# Shaping a nanobody against a Burkholderia lipoprotein

This site on a Burkholderia lipoprotein mixes acidic and basic side chains with hydrophobic ones across strands and loops. A binder has to bury the oily surface while compensating any polar group it takes away from water.

Target: MRIPVFCLMLFVSMSARAGSACDGLLGDYAPAAGKPATLRVEKVGGKIVLRGRDAGQWSAETAPTQEAELETDGPDKAPPGACVLEVPGGELIKMPIGSPYQVTSITGNSFTTKHSTTGVLLRRVQGFQVDGIELYRVARRGDSPSAAAR

Starting nanobody: QVQLQESGGGLEQAGDSLRLSCAASGLTGRYVAVGWFRQAPGKEREFVAYIIISTGSAYYTNSVKGRFTISRDNAKNTVYLQMNSLKPEDTAVYYCARFNLNPFSREEKIPYYWGQGTQVTVSS

Backbone model:
């Protein structure tokens, strides 16, 4: 039995919506709960970019990102709703809370499985280590209620 | 299936150069890496260098930095280890291995796929 052309076109339309998962990363982040935000993820001209914060001041310059293609099957299949942004020096990763992820020591020939508590991981390759820290979303201070809802 | 085959080992004098090859299959995926490890007699296998296939980013253990270079040739599905300024301490069986740094892997241990090894002997 052959699949009708109409059903095939509907399948293609649903696939196109999956590419917006990285919009869930927009916002401000701190490296620890209760700390001031040090990273801002925002959209400028339709592209997701990063700003750092130093000495209480957000950088005027932004760093570019690029959404990575994810594995859709097999043992490395990304969890539902996950996304990976390539960022300078590493990756910013969105995943469901409770999702397992690997922290690697190449020289130690070891892997540690952790489970996400925040759903946002900043992952870096540091010589012989692939490690990461979970980031904590921070509401913007001083925003009006309507602006803060963005 | 992942298949790995090392070649290029041999007997060299200290100060000489040698290039090892690792012909590999199954190198698809954003986080696939190929590395060289070595094992001298009576010692544990140690990390030498690895390269991330998708980006070409390379990493080295300290004792080989500046002397060894890992590289890839995507057209040939081959990873090379160029070994310059060889020392007697570099004498070992050299293995290539394929491993995966994907953060979403569901395995408790990332299994290495290993080659059979190639002997490098460096005399004084």
């Amino acid at each position: 039995m052959r699949i009708p052309v109409f059903c095939l076109m509907l399948f293609v339309s649903m696939s196109a919506r999956a590419g917006s998962a990285c919009d869930g990363l927009l916002g401000d982040y701190a490296p620890a709960a209760g700390k001031p935000a040090t990273l801002r993820v925002e959209k400028v001209g339709g592209k997701i970019v990063l700003r750092g914060r130093d000495a209480g001041q957000w950088s005027a310059e932004t760093a570019p990102t690029q959404e990575a293609e994810l594995e859709t099957d097999g043992p490395d299949k990304a969890p539902p709703g996950a996304c990976v942004l390539e960022v300078p020096g590493g990756e910013l990763i969105k995943m469901p809370i409770g999702s397992p992820y690997q922290v690697t020591s190449i020289t130690g020939n070891s892997f540690t499985t952790k489970h996400s508590t925040t759903g946002v991981l900043l992952r870096r390759v540091q010589g012989f280590q692939v490690d990461g820290i979970e980031l904590y979303r921070v509401a913007r201070r001083g925003d009006s209620p309507s602006a803060a809802a963005r | 299936q992942v298949q790995l085959q090392e070649s290029g080992g041999g007997l060299e004098q200290a100060g000489d150069s040698l290039r090892l090859s690792c012909a590999a299959s199954g190198l698809t995926g954003r986080y696939v890496a190929v590395g060289w490890f070595r094992q001298a007699p009576g010692k544990e296998r140690e990390f030498v260098a690895y390269i991330i296939i998708s980006t070409g980013s390379a990493y080295y253990t300290n004792s080989v930095k500046g002397r060894f270079t890992i590289s890839r040739d995507n057209a040939k599905n081959t990873v090379y280890l160029q070994m310059n300024s060889l020392k007697p301490e570099d004498t070992a069986v050299y293995y290539c291995a394929r491993f995966n740094l994907n953060p979403f892997s569901r395995e408790e241990k990332i299994p290495y796929y290993w080659g059979q090894g190639t002997q490098v002997t460096v005399s004084s």

Every structure and effect described here is computed rather than measured. Residues are numbered sequentially along each chain, without an antibody scheme. Each trial alters the working design, the best so far, and is compared with it.

## Trial 1

Q: Does E108K, in CDR3, leave binding intact?

A: Yes, and predicted binding improves, so the change is kept. Glutamate grazes target Q102, F111 and T113; lysine grazes only F111, while binder L101 gains packing against target I106. No salt bridge appears, but positive charge may suit this rather acidic site.

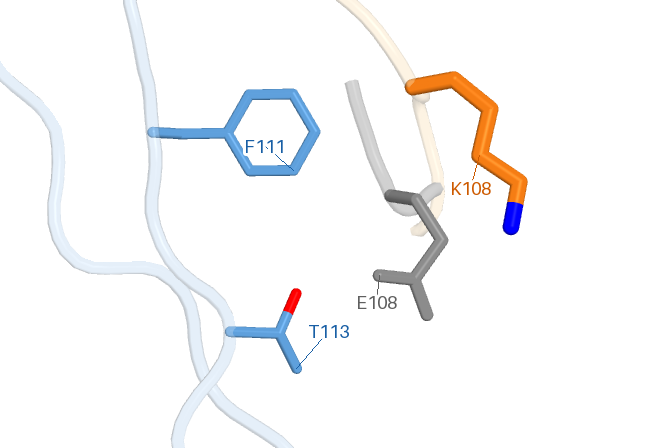
E108K near target F111 and T113, with the old side chain gray, the new one orange and target residues blue. These views use one predicted model apiece and draw its polar contacts as dashes; only those that persist from model to model count as bonds in the text.

## Trial 2

Q: Does P103E, in CDR3, improve binding?

A: No, predicted binding is far worse. Proline rests against target I93 and R123 and shares a backbone hydrogen bond with Q102. The variant cannot be placed reliably, perhaps because a flexible, charged residue replaces a rigid, nonpolar one.

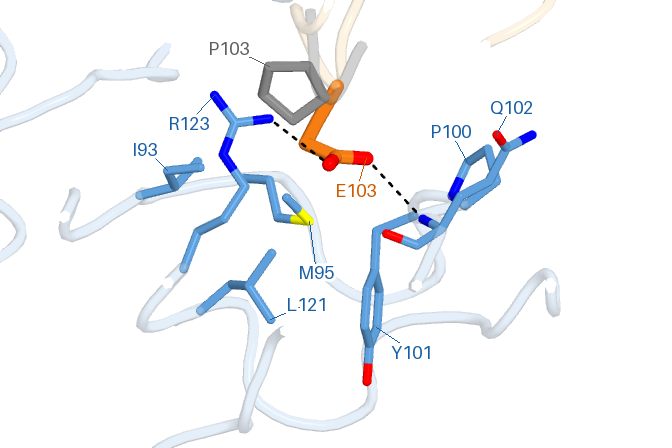
P103E with target I93, Q102 and R123.

## Trial 3

Q: What does F104S, in CDR3, do to affinity?

A: It sharply reduces predicted affinity. Phenylalanine fills a hydrophobic pocket of target A78, P79, A82, I93 and M95. Small, polar serine presumably cannot fill that space, and no dependable bound arrangement emerges.

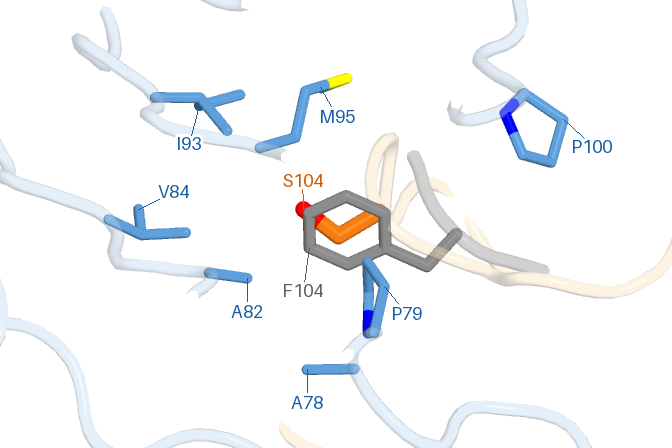
F104S among target A78, P79, A82, I93 and M95.

## Trial 4

Q: Does F104I+K109V, in CDR3, favour or disfavour binding?

A: It strongly disfavours modelled binding, leaving the binder's placement uncertain. Beforehand, F104 occupies its pocket and K109 only brushes target F111. Losing the aromatic ring is the likelier cause, but this trial cannot separate the changes.

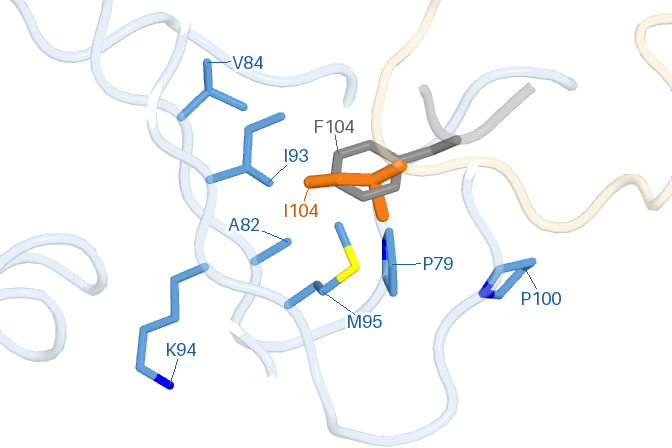
F104I with target P79, V84, I93 and M95.

## Trial 5

Q: Does P103D leave binding intact?

A: No, it severely impairs predicted binding. As with glutamate, there is no trustworthy pose. An acid seems a poor substitute for proline against target I93, even with target R123 nearby.

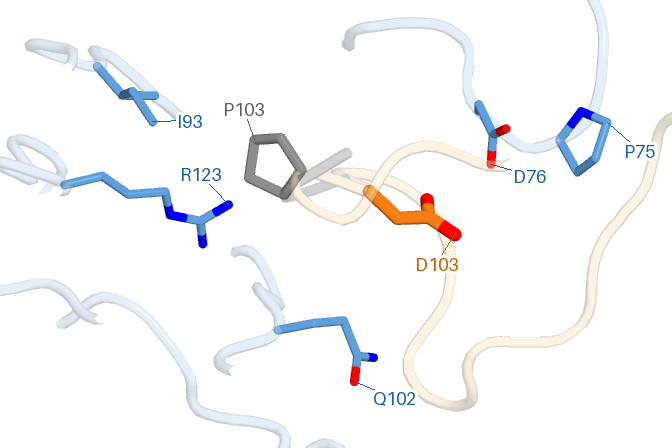
P103D near target D76, I93, Q102 and R123.

## Trial 6

Q: Does K108P improve binding?

A: No, computed binding is worse. Lysine makes only glancing contact with target F111, and the variant has no reliable placement, so contacts explain little. Lost charge or a constrained backbone could be responsible.

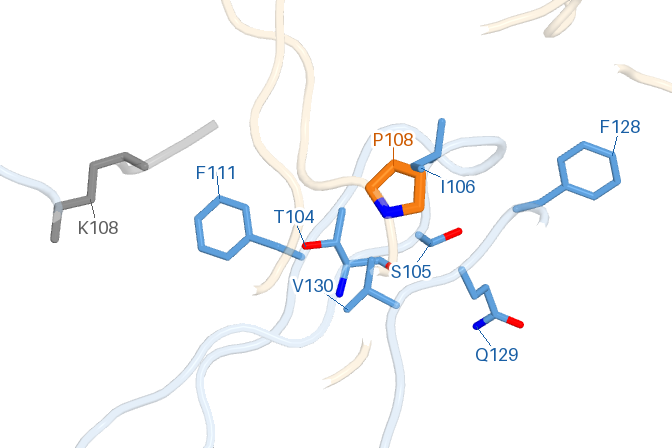
K108P, laid onto the earlier design's pose, near target I106, F111 and F128.

## Trial 7

Q: What does F104M do to affinity?

A: It reduces expected affinity. Methionine still reaches target A78 and P79 but gives up packing with A82, I93 and M95. Hydrophobicity alone appears insufficient without the ring's breadth.

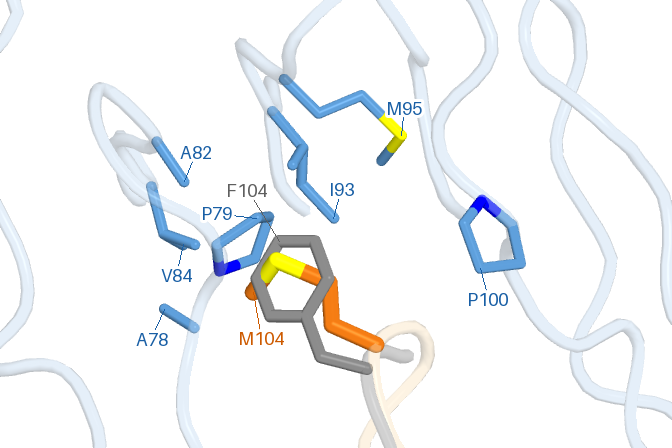
F104M among target A78, P79, A82, I93 and M95.

## Trial 8

Q: Does K108V favour or disfavour binding?

A: It disfavours predicted binding. A light touch on target F111 becomes a backbone hydrogen bond, but binder Y50, F99 and L101 all leave target I106, packing instead against G127, F128 and F111 respectively. That exchange, or the missing charge, may outweigh the new bond.

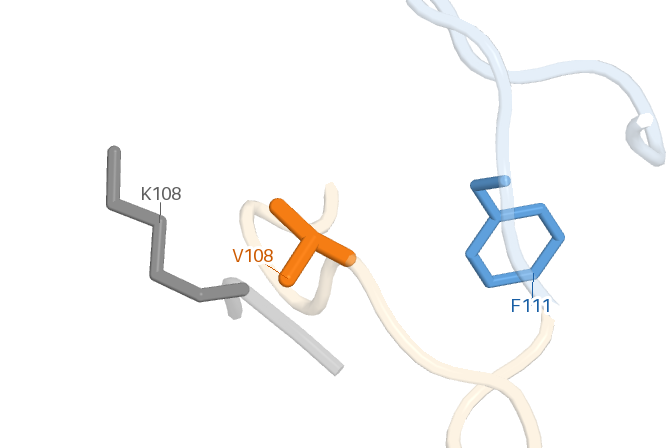
K108V beside target F111.

## Trial 9

Q: Does L101Y+P111T, in CDR3, leave binding intact?

A: Yes, predicted binding is essentially untouched, and the working design stays as it is. Tyrosine keeps leucine's packing with target T104 and backbone hydrogen bond to R123, trading I106 for V130. Binder Y50 gains contact with target F128, while binder position 111 makes no lasting contact before or after.

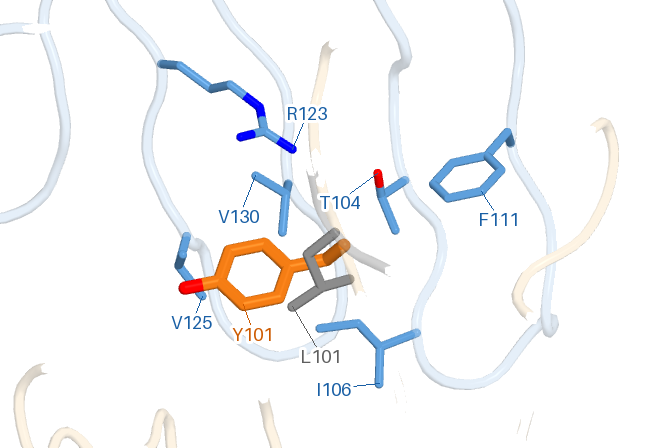
L101Y with target T104, I106, R123 and V130.

## Trial 10

Q: Does P103R improve binding?

A: No, modelled binding is worse. Arginine keeps the backbone bond to target Q102, adds one to D76, packs against V84 and forms a salt bridge with E91. However, it loses proline's packing with target I93 and brings positive charge close to R123, costs that plausibly exceed the gains.

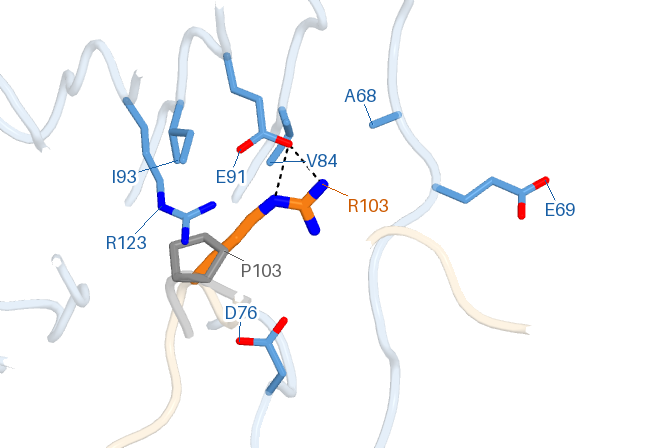
P103R among target D76, V84, E91, I93 and R123.

## Trial 11

Q: What does Y31R+Y112F, in CDR1 and CDR3 respectively, do to affinity?

A: It raises predicted affinity, and both changes join the working design. Where Y31 hydrogen-bonds to target E91, arginine forms salt bridges with both E86 and E91 and rests against A68. Binder F112 packs against target I106, whereas Y112 has no persistent contact.

The binder also shifts, and its R30 swaps a salt bridge with target E86 for one with E69. Charge pairing and hydrophobic packing may both help; neither change is tested alone.

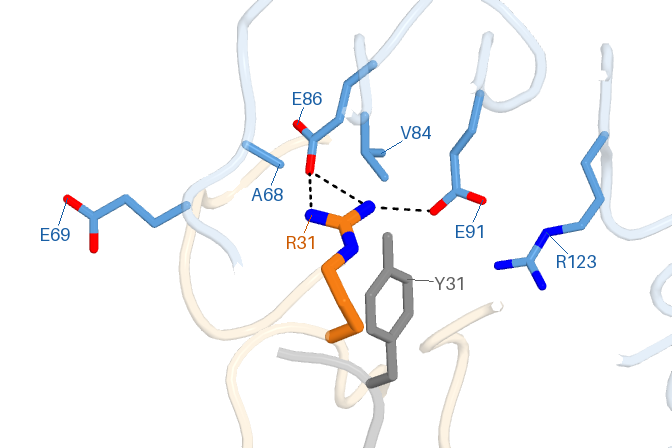
Y31R near target A68, E86 and E91.

## Trial 12

Q: Does T55V, in CDR2, favour or disfavour binding?

A: It strongly disfavours computed binding. Threonine packs against target E86 and hydrogen-bonds to it. Valine merely skims target Q66 and E86, and binder R31 also loses packing with E86. Since the two side chains are similar in size, the missing hydroxyl is the likely cause.

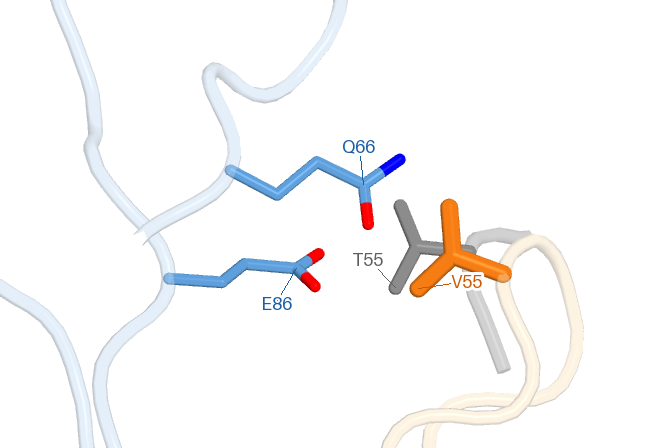
T55V beside target Q66 and E86.

## Trial 13

Q: Does R30V, in CDR1, leave binding intact?

A: No, it impairs predicted binding. Valine preserves the packing along target E69, L70 and E71 and the backbone hydrogen bond to E71. The salt bridge with E69 disappears, suggesting that the charge itself contributes.

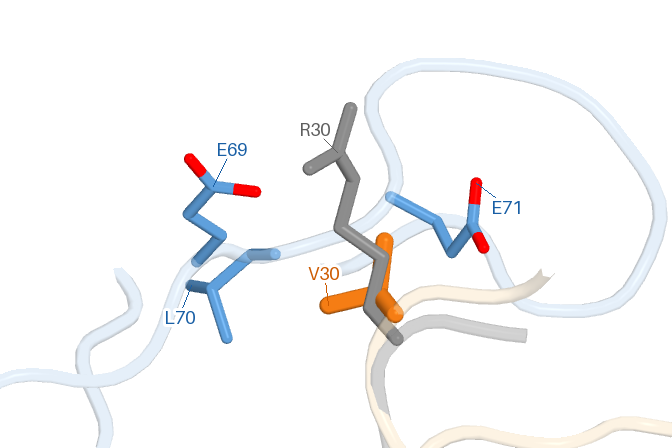
R30V alongside target E69, L70 and E71.

## Trial 14

Q: Does T55N improve binding?

A: No, binding is expected to worsen. Although polar, asparagine loses threonine's hydrogen bond and scarcely meets target E86, while binder R31 loses packing with target A68 and E86. The position seems to need a precisely placed donor.

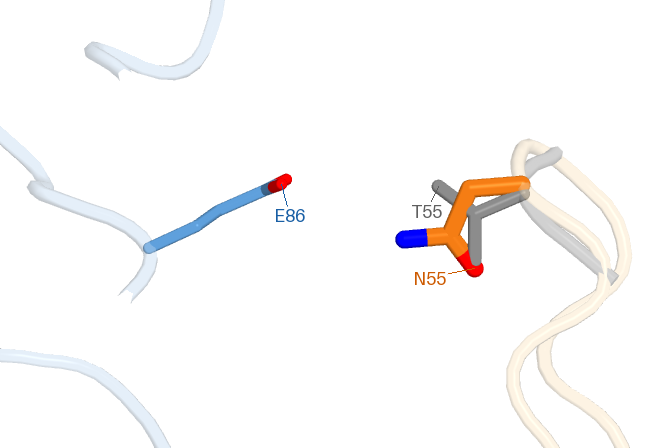
T55N near target E86, with the old binder laid onto the new pose.

## Trial 15

Q: What does E107Q, in CDR3, do to affinity?

A: It raises modelled affinity, and the change is kept. Glutamate only brushes target P75 and F111, whereas glutamine hydrogen-bonds to D76. The amide supplies a donor and probably relieves repulsion between acids. Elsewhere, binder T55 and F104 gain packing with target Q66 and V84 respectively, while binder L101 loses target V130.

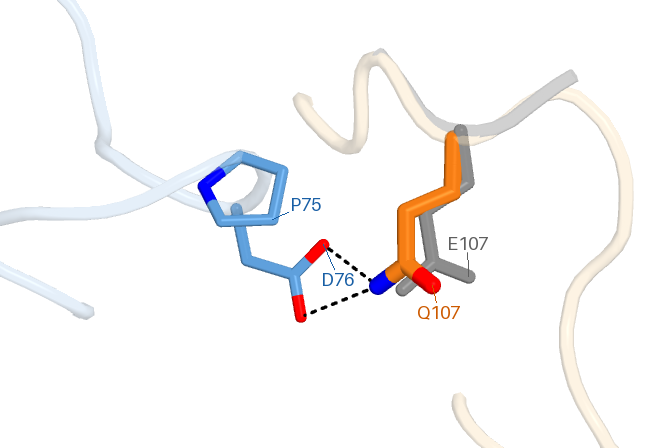
E107Q beside target P75 and D76.

## What the target wants

The best design carries Y31R+E107Q+E108K+Y112F. Its predicted binding is far better than the start's, with moderate confidence in the modelled interface.

Final nanobody: QVQLQESGGGLEQAGDSLRLSCAASGLTGRRVAVGWFRQAPGKEREFVAYIIISTGSAYYTNSVKGRFTISRDNAKNTVYLQMNSLKPEDTAVYYCARFNLNPFSRQKKIPFYWGQGTQVTVSS

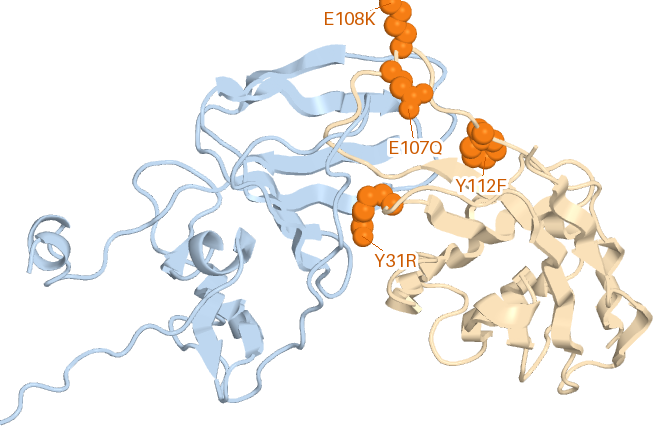
The final complex, with the target pale blue, the binder pale orange and side chains that differ from the start as orange spheres.

The predictions favour a nonpolar CDR3 anchor: binder P103 against target I93 and R123, and the aromatic ring of binder F104 in the neighbouring hydrophobic pocket. Around it, they favour partners for the target's acids: binder R30 for E69, R31 for E86 and E91, the T55 hydroxyl for E86, and the Q107 amide for D76. Binder F112 adds packing against target I106, though its benefit is seen only together with R31. Lysine fares best of the residues tried at binder position 108, despite little direct contact.

The predictions argue against charged residues at binder position 103, smaller or more flexible replacements for F104, and losing the T55 hydroxyl or the positive charges of R30 and K108.